# A minibinder for a Clostridiaceae N-acetyltransferase

A glycine sits at the heart of this site, with no side chain to keep a binder away from its backbone. It belongs to our target, an N-acetyltransferase from Clostridiaceae, and we approach it with a 70-residue minibinder. Every structure we discuss, and every gain, loss or tie, is a computational estimate rather than a measurement.

Here is the target: MIREAKASDAREILGIYAHYVENTAVSFEYDVPEVSEMERRIRDNKDKYEYLVLEKDGHIAGYAYGSRFRDRKAYERTVEVSVYVHKDELKRGYGSALMKELLKRLKEKGMKTAVAVVTSENEASSRAFMAMGFTYAGHLPQVGYKLGSWHGINQYFRIL

And here is the starting binder: GEEGIFLDVEEMVKSLAQLSDEELREFMREVEGADGEYSEEFKQFFSDEEIEVIYEVLKAILEERARRAR

The predicted pose of the binder on its target:
Amino acid sequence: MIREAKASDAREILGIYAHYVENTAVSFEYDVPEVSEMERRIRDNKDKYEYLVLEKDGHIAGYAYGSRFRDRKAYERTVEVSVYVHKDELKRGYGSALMKELLKRLKEKGMKTAVAVVTSENEASSRAFMAMGFTYAGHLPQVGYKLGSWHGINQYFRIL
Amino acid sequence: GEEGIFLDVEEMVKSLAQLSDEELREFMREVEGADGEYSEEFKQFFSDEEIEVIYEVLKAILEERARRAR
Repeated sequence: MIREAKASDAREILGIYAHYVENTAVSFEYDVPEVSEMERRIRDNKDKYEYLVLEKDGHIAGYAYGSRFRDRKAYERTVEVSVYVHKDELKRGYGSALMKELLKRLKEKGMKTAVAVVTSENEASSRAFMAMGFTYAGHLPQVGYKLGSWHGINQYFRIL
Repeated sequence: GEEGIFLDVEEMVKSLAQLSDEELREFMREVEGADGEYSEEFKQFFSDEEIEVIYEVLKAILEERARRAR
């Protein structure tokens, strides 16, 4: 069941996110945030940009959220989107299910454009976003420094 | 809304149509890959049924391009 996240979901969400921070280049964060910081992120984003969890058998199997694209008011109807699935819940279509529901709710909330940003070497995520109907919008070859090297990003968008 | 398939095929076709023939074939080879060889990032998004749909869309795009080139 996909539902709105609560601040009390933060610890389970971090359990999912920590895997991707520590073991992949999917996230540009250096360190797993504290539970209180994740609670703040959920509270700050949920009303304006949606923050969703997928519950299965009493636990969170994945989550997805929108966030502010840029600060200036002209961008207010453009939203950045992110999705993560628990490493033990793969191949079940949960990522596509979360993204479909997130985009639906963002559209209902008045958002007009969704943007996804993917680390350039992450070909799997790039292909996944294209398969989910996002259009490639450009490459920035050297924008993030992590793990002793520079990384680029690929940007994708979908008109809602 | 089909159970287990959440793809918007019309939007997928638009996005994938931007790829070159070589890029489409590369994507198809990865989708055909050995069981369990996809990255966790790809596997977190799609079911086996959705992967089959993605493969058939990639194939259809390439077949249509070959037909028009004759």

That glycine is the target's G95. The binder's third helix reaches it with Q44 and F45, while its first and second helices lie against the target's M130 and R127. We compare each mutant with the parent sequence, meaning the best design so far.

## The opening loop and the third helix

We begin with F6Y and K43R, and the mutant ranks higher. In the binder's opening loop, tyrosine covers the target's S96, A97 and K100, as phenylalanine did. In the third helix, arginine keeps lysine's backbone hydrogen bond to target K91, although its charge lies near that like-charged side chain. Next door, binder Q44 shifts its side-chain hydrogen bond from the backbone of target V85 to Y20. These contacts offer no clear explanation, but both mutations enter the parent sequence.

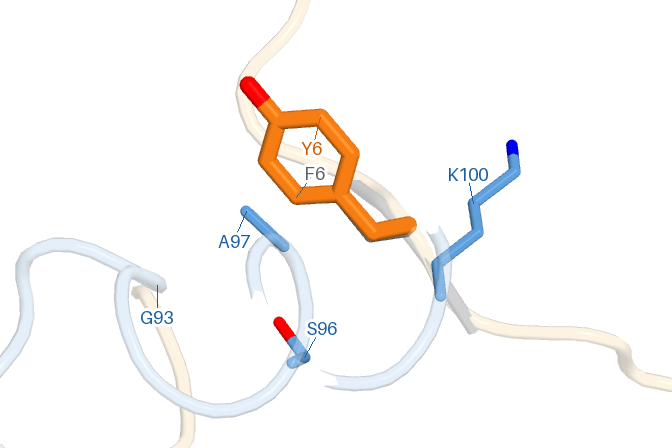
F6Y beside target S96, A97 and K100, with the old side chain gray, the new one orange and target residues blue. In every panel, a dashed line is a polar contact in that particular model; some don't hold up in repeat predictions, and the text doesn't count them.

E32R with Q44F ranks lower. Binder position 32, in the second helix, has no lasting target contact either way. At 44, phenylalanine still meets the target's V85 and L90, and rests against Y20 where glutamine made a hydrogen bond. A rigid ring may fit poorly here, though the charge reversal could also matter.

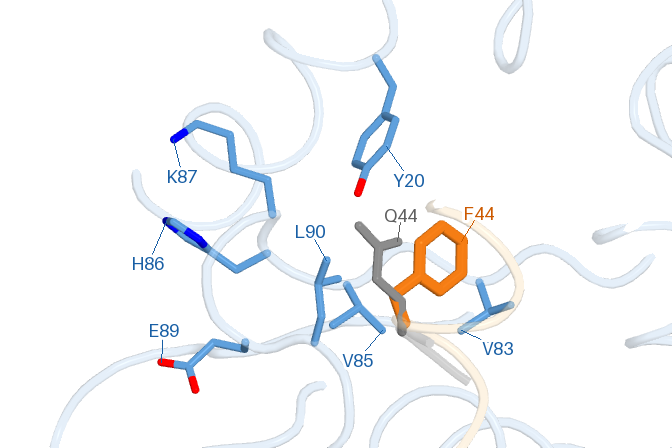
Q44F among target Y20, V85 and L90.

Combine Y6F with R43T, and the ranking is essentially unchanged. The ring at 6 covers the same patch, and threonine preserves the backbone bond to target K91 while letting go of L90. Neither the hydroxyl nor the long positive side chain seems essential, and we keep the parent sequence.

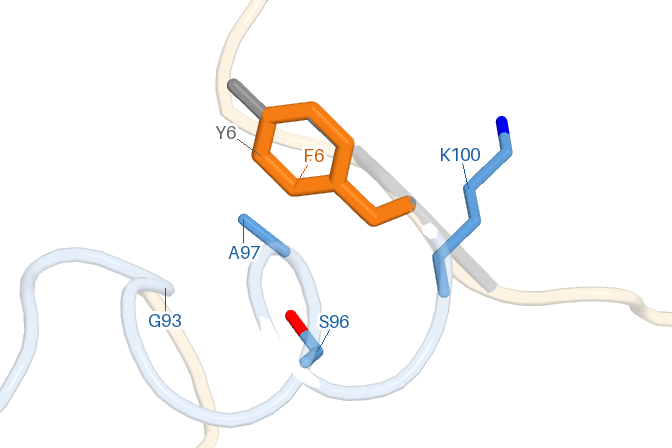
Y6F against target S96, A97 and K100.

## The arginines and the helix between them

E11D together with E26R is expected to hurt. In the first helix, aspartate forms a salt bridge with target R158, which glutamate simply leaned on, but binder D8 loses its own bridge there. In the second helix, R26 trades a bridge to target R127 for one to E123, leaving positive charge beside R127. The new pairings may merely replace old ones while adding repulsion.

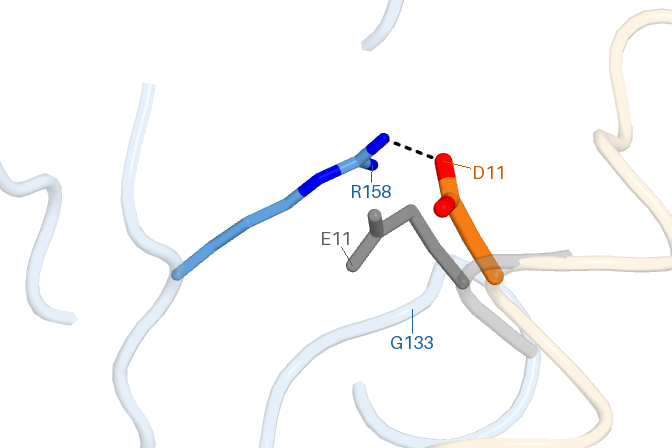
E11D near target G133 and R158.

Next come F27M and F42W, which give a poorer predicted binder. Methionine in the second helix adds target A131 to its contact with R127. Tryptophan in the third also reaches A131, but leaves A124, and binder E30 loses its salt bridge to R127. Alanines make a shallow surface, and the larger ring may sit awkwardly on it.

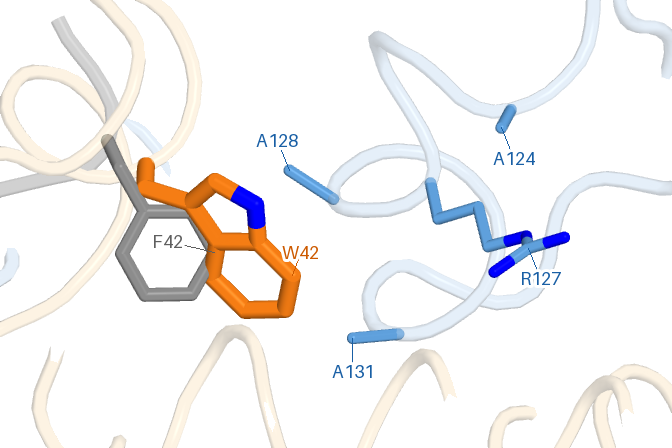
F42W over target A124, R127, A128 and A131.

The mutant carrying M12W and E26K ranks far worse. In the parent sequence, M12 of the first helix rests on target A131, and E26 pairs with R127. Now the complex cannot be modelled with confidence, so we have no new contacts to read. Crowding and charge repulsion are both plausible.

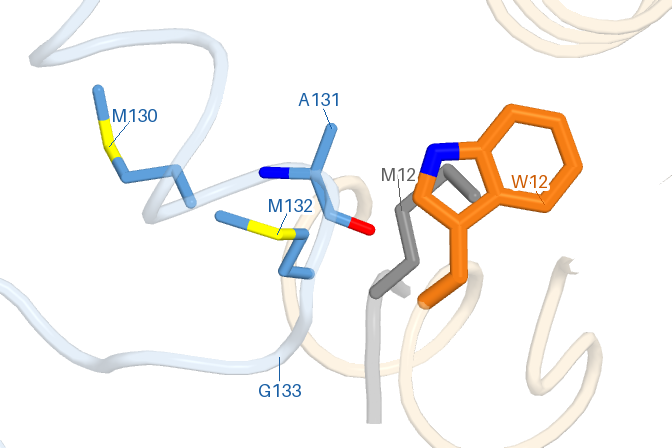
M12W near target M130, A131 and M132.

## The third helix and the loop beyond

With F42I and Q44G, the ranking falls. Isoleucine retains only target A124, where phenylalanine also covered R127 and A128. Glycine keeps the backbone bond to target G95 but has no side chain for Y20, V85 or L90. Both mutations remove packing, and glycine may also loosen the helix.

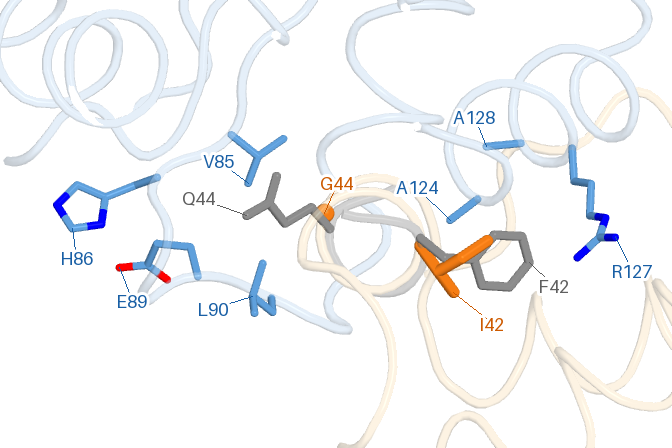
Q44G and F42I, with target V85, L90, A124, R127 and A128.

Y6M plus F46W is a much poorer predicted binder. Previously, Y6 covered target S96, A97 and K100, while F46, in the loop after the third helix, nestled among S96, A128, A131 and M132. No reliable arrangement emerges for the mutant. Tryptophan may overfill that space, but we cannot separate this from losing the ring at 6.

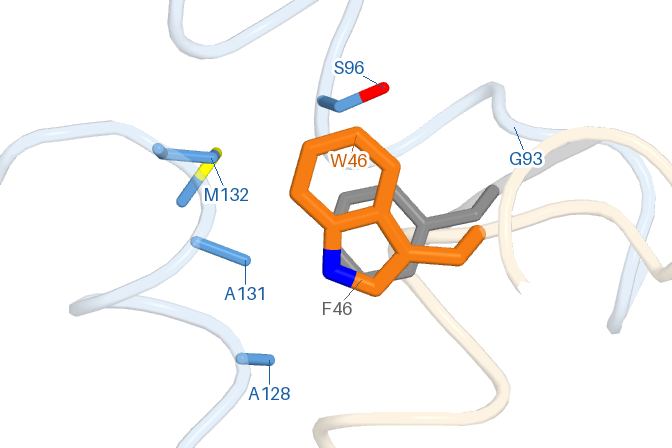
F46W among target S96, A128, A131 and M132.

For E26S and R43N, the ranking holds about level. Serine replaces the salt bridge to target R127 with a hydrogen bond, and asparagine keeps both the packing on L90 and K91 and the backbone bond to K91. That bond asks for no particular side chain, which may explain the tolerance at 43. The parent sequence stays.

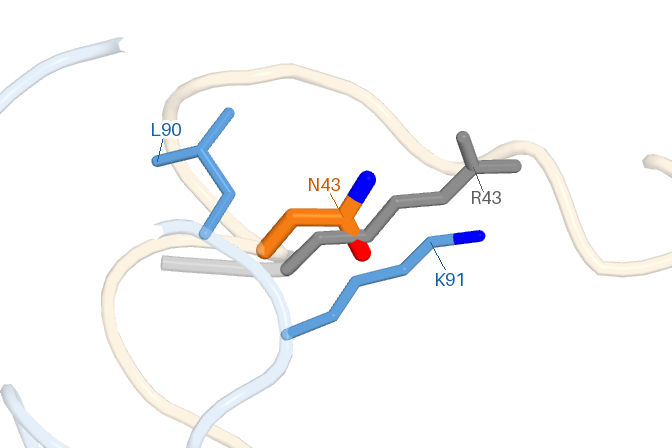
R43N beside target L90 and K91.

L7A and F45I together rank much lower. Binder L7, in the opening loop, only grazed target A131, and alanine makes no persistent contact. Isoleucine at 45 keeps the backbone-to-backbone bonds with target G95 and S96 but falls short of V83 and S125, which the ring reached. Binder Y6 also leaves its patch. This pocket probably needs a side chain with greater reach.

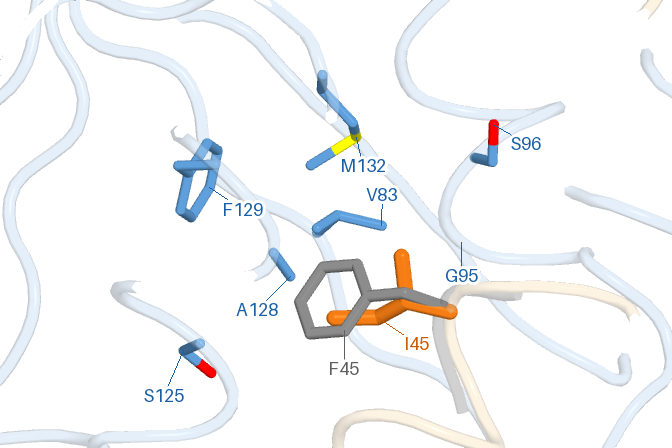
F45I among target V83, G95, S96, S125, A128 and M132.

## The flank along the first helix

We expect E11N with L19D to hurt considerably. Asparagine stays against target R158 and adds G133. In the loop after the first helix, leucine lay on target M130, whereas aspartate hardly reaches it. Replacing a hydrophobic contact with a charge is the likelier cost, although the mutations are only tested together.

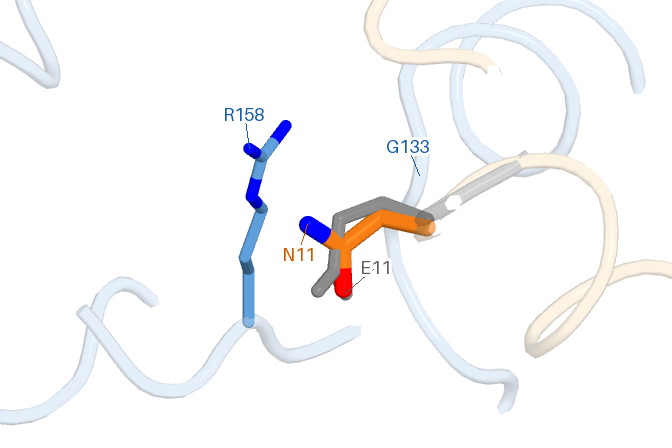
E11N beside target G133 and R158.

## Along the face of the third helix

Y38F paired with F45Y ranks better. Binder Y38 had no regular target contact, while phenylalanine settles against E123, A124 and R127. At 45, tyrosine keeps the ring's contacts with target V83, A128 and M132 and adds a hydrogen bond to S125. Wider packing and a polar partner within the pocket could each contribute, even as binder E26 loses its bridge to R127. We carry both mutations forward.

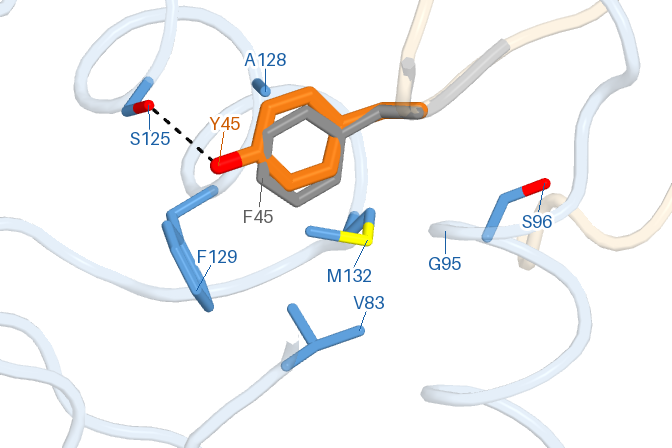
F45Y among target V83, G95, S96, S125, A128 and M132.

E41I with Q44M is a better predicted binder. Isoleucine rests on target A124, as glutamate did, but brings no charge to that nonpolar spot. At 44, glutamine's packing in this parent sequence was limited to target L90, while methionine spreads across Y20, Y84, V85 and L90 and keeps the backbone bond to G95. A flexible hydrophobic chain may follow this surface better than a ring. Both mutations join the parent sequence.

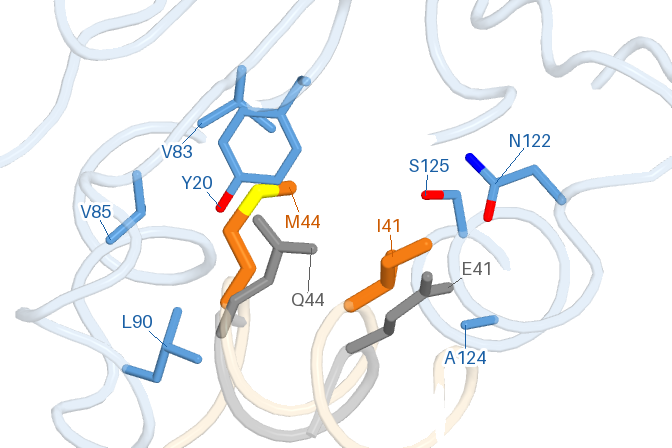
Q44M and E41I, with target Y20, V85, L90 and A124.

## The charged rim and the neighboring loops

E30H and D48V send the ranking far lower. In the second helix, E30 formed a salt bridge with target R127 despite lying near the like-charged E123, and histidine holds neither. In the fourth helix, position 48 only brushes target K91, before and after. Binder D8 and E11 also lose target R158. The missing salt bridges may account for part of the drop.

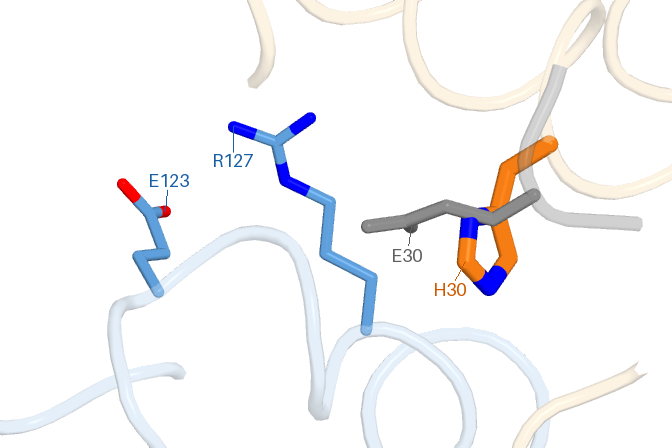
E30H near target E123 and R127.

The pair E2Q and D48M also ranks far worse. Position 2, at the binder's tip, makes no stable target contact in either form, and methionine skims target K91 much as aspartate did. Binder Q18 loses its hold on target Y136, but the contacts at the mutated positions do not explain so large a change.

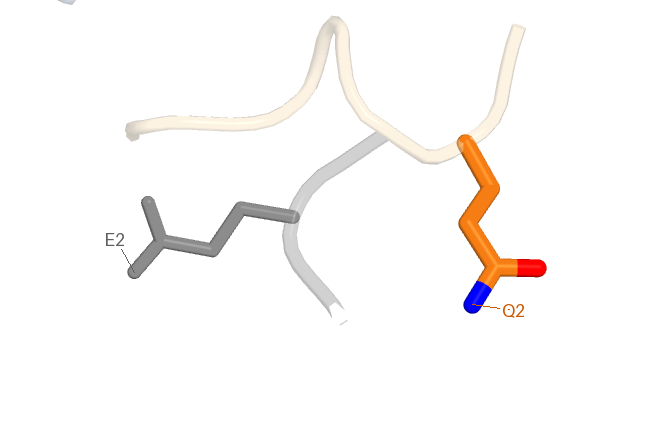
E2Q, with the old binder laid onto the new pose and no target residue close enough to draw.

E30Q with F46H is expected to hurt badly. Glutamine gives up the salt bridge and merely grazes target A124 and R127. Histidine gains a hydrogen bond to the backbone of target A128 and still touches M132, but loses phenylalanine's packing on S96 and A131. That bond is perhaps poor compensation for a lost charge pair and a more polar ring in a hydrophobic space.

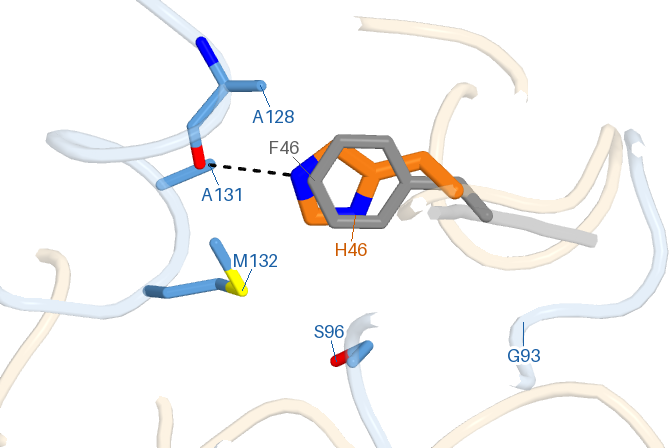
F46H among target S96, A128, A131 and M132.

## The whole interface

The best design carries F6Y, Y38F, E41I, K43R, Q44M and F45Y. It ranks far higher than the start, and its interface is predicted with confidence.

Its sequence is: GEEGIYLDVEEMVKSLAQLSDEELREFMREVEGADGEFSEIFRMYFSDEEIEVIYEVLKAILEERARRAR

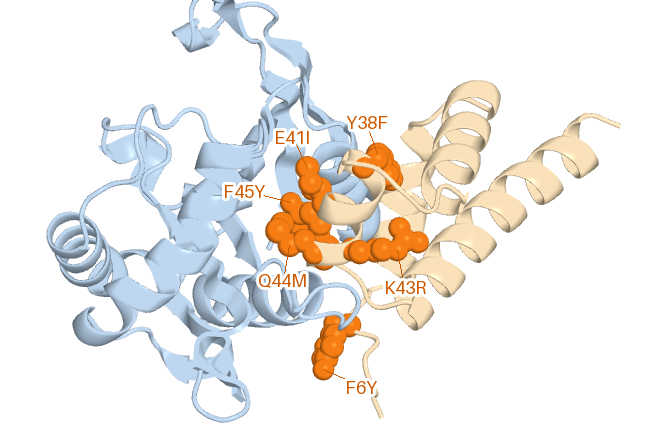
The final complex, with the target pale blue, the binder pale orange and the side chains that differ from the start as orange spheres.

So what does this target want? Our mutations come in pairs, so individual preferences remain inferences. The predictions favor a binder whose backbone at 43 to 45 hydrogen-bonds to target K91, G95 and S96. Around that anchor, they favor flexible methionine at 44, tyrosine at 45 reaching target S125, and phenylalanine at 46 against A128, A131 and M132. Binder F38, I41 and F42 extend the hydrophobic cover over target A124, while M12 and L19 rest on A131 and M130.

At the rim, the predictions favor acidic side chains at binder 8 and 30, facing target R158 and R127, and an acidic or small polar one at 26. Position 6 accepts phenylalanine or tyrosine, and 43 takes several polar side chains. They disfavor designs with tryptophan at 12, 42 or 46, positive charge at 26, aspartate at 19, reduced packing at 42, 44 or 45, or a hydrophobic replacement for D48, although the reason for that last pattern remains unclear.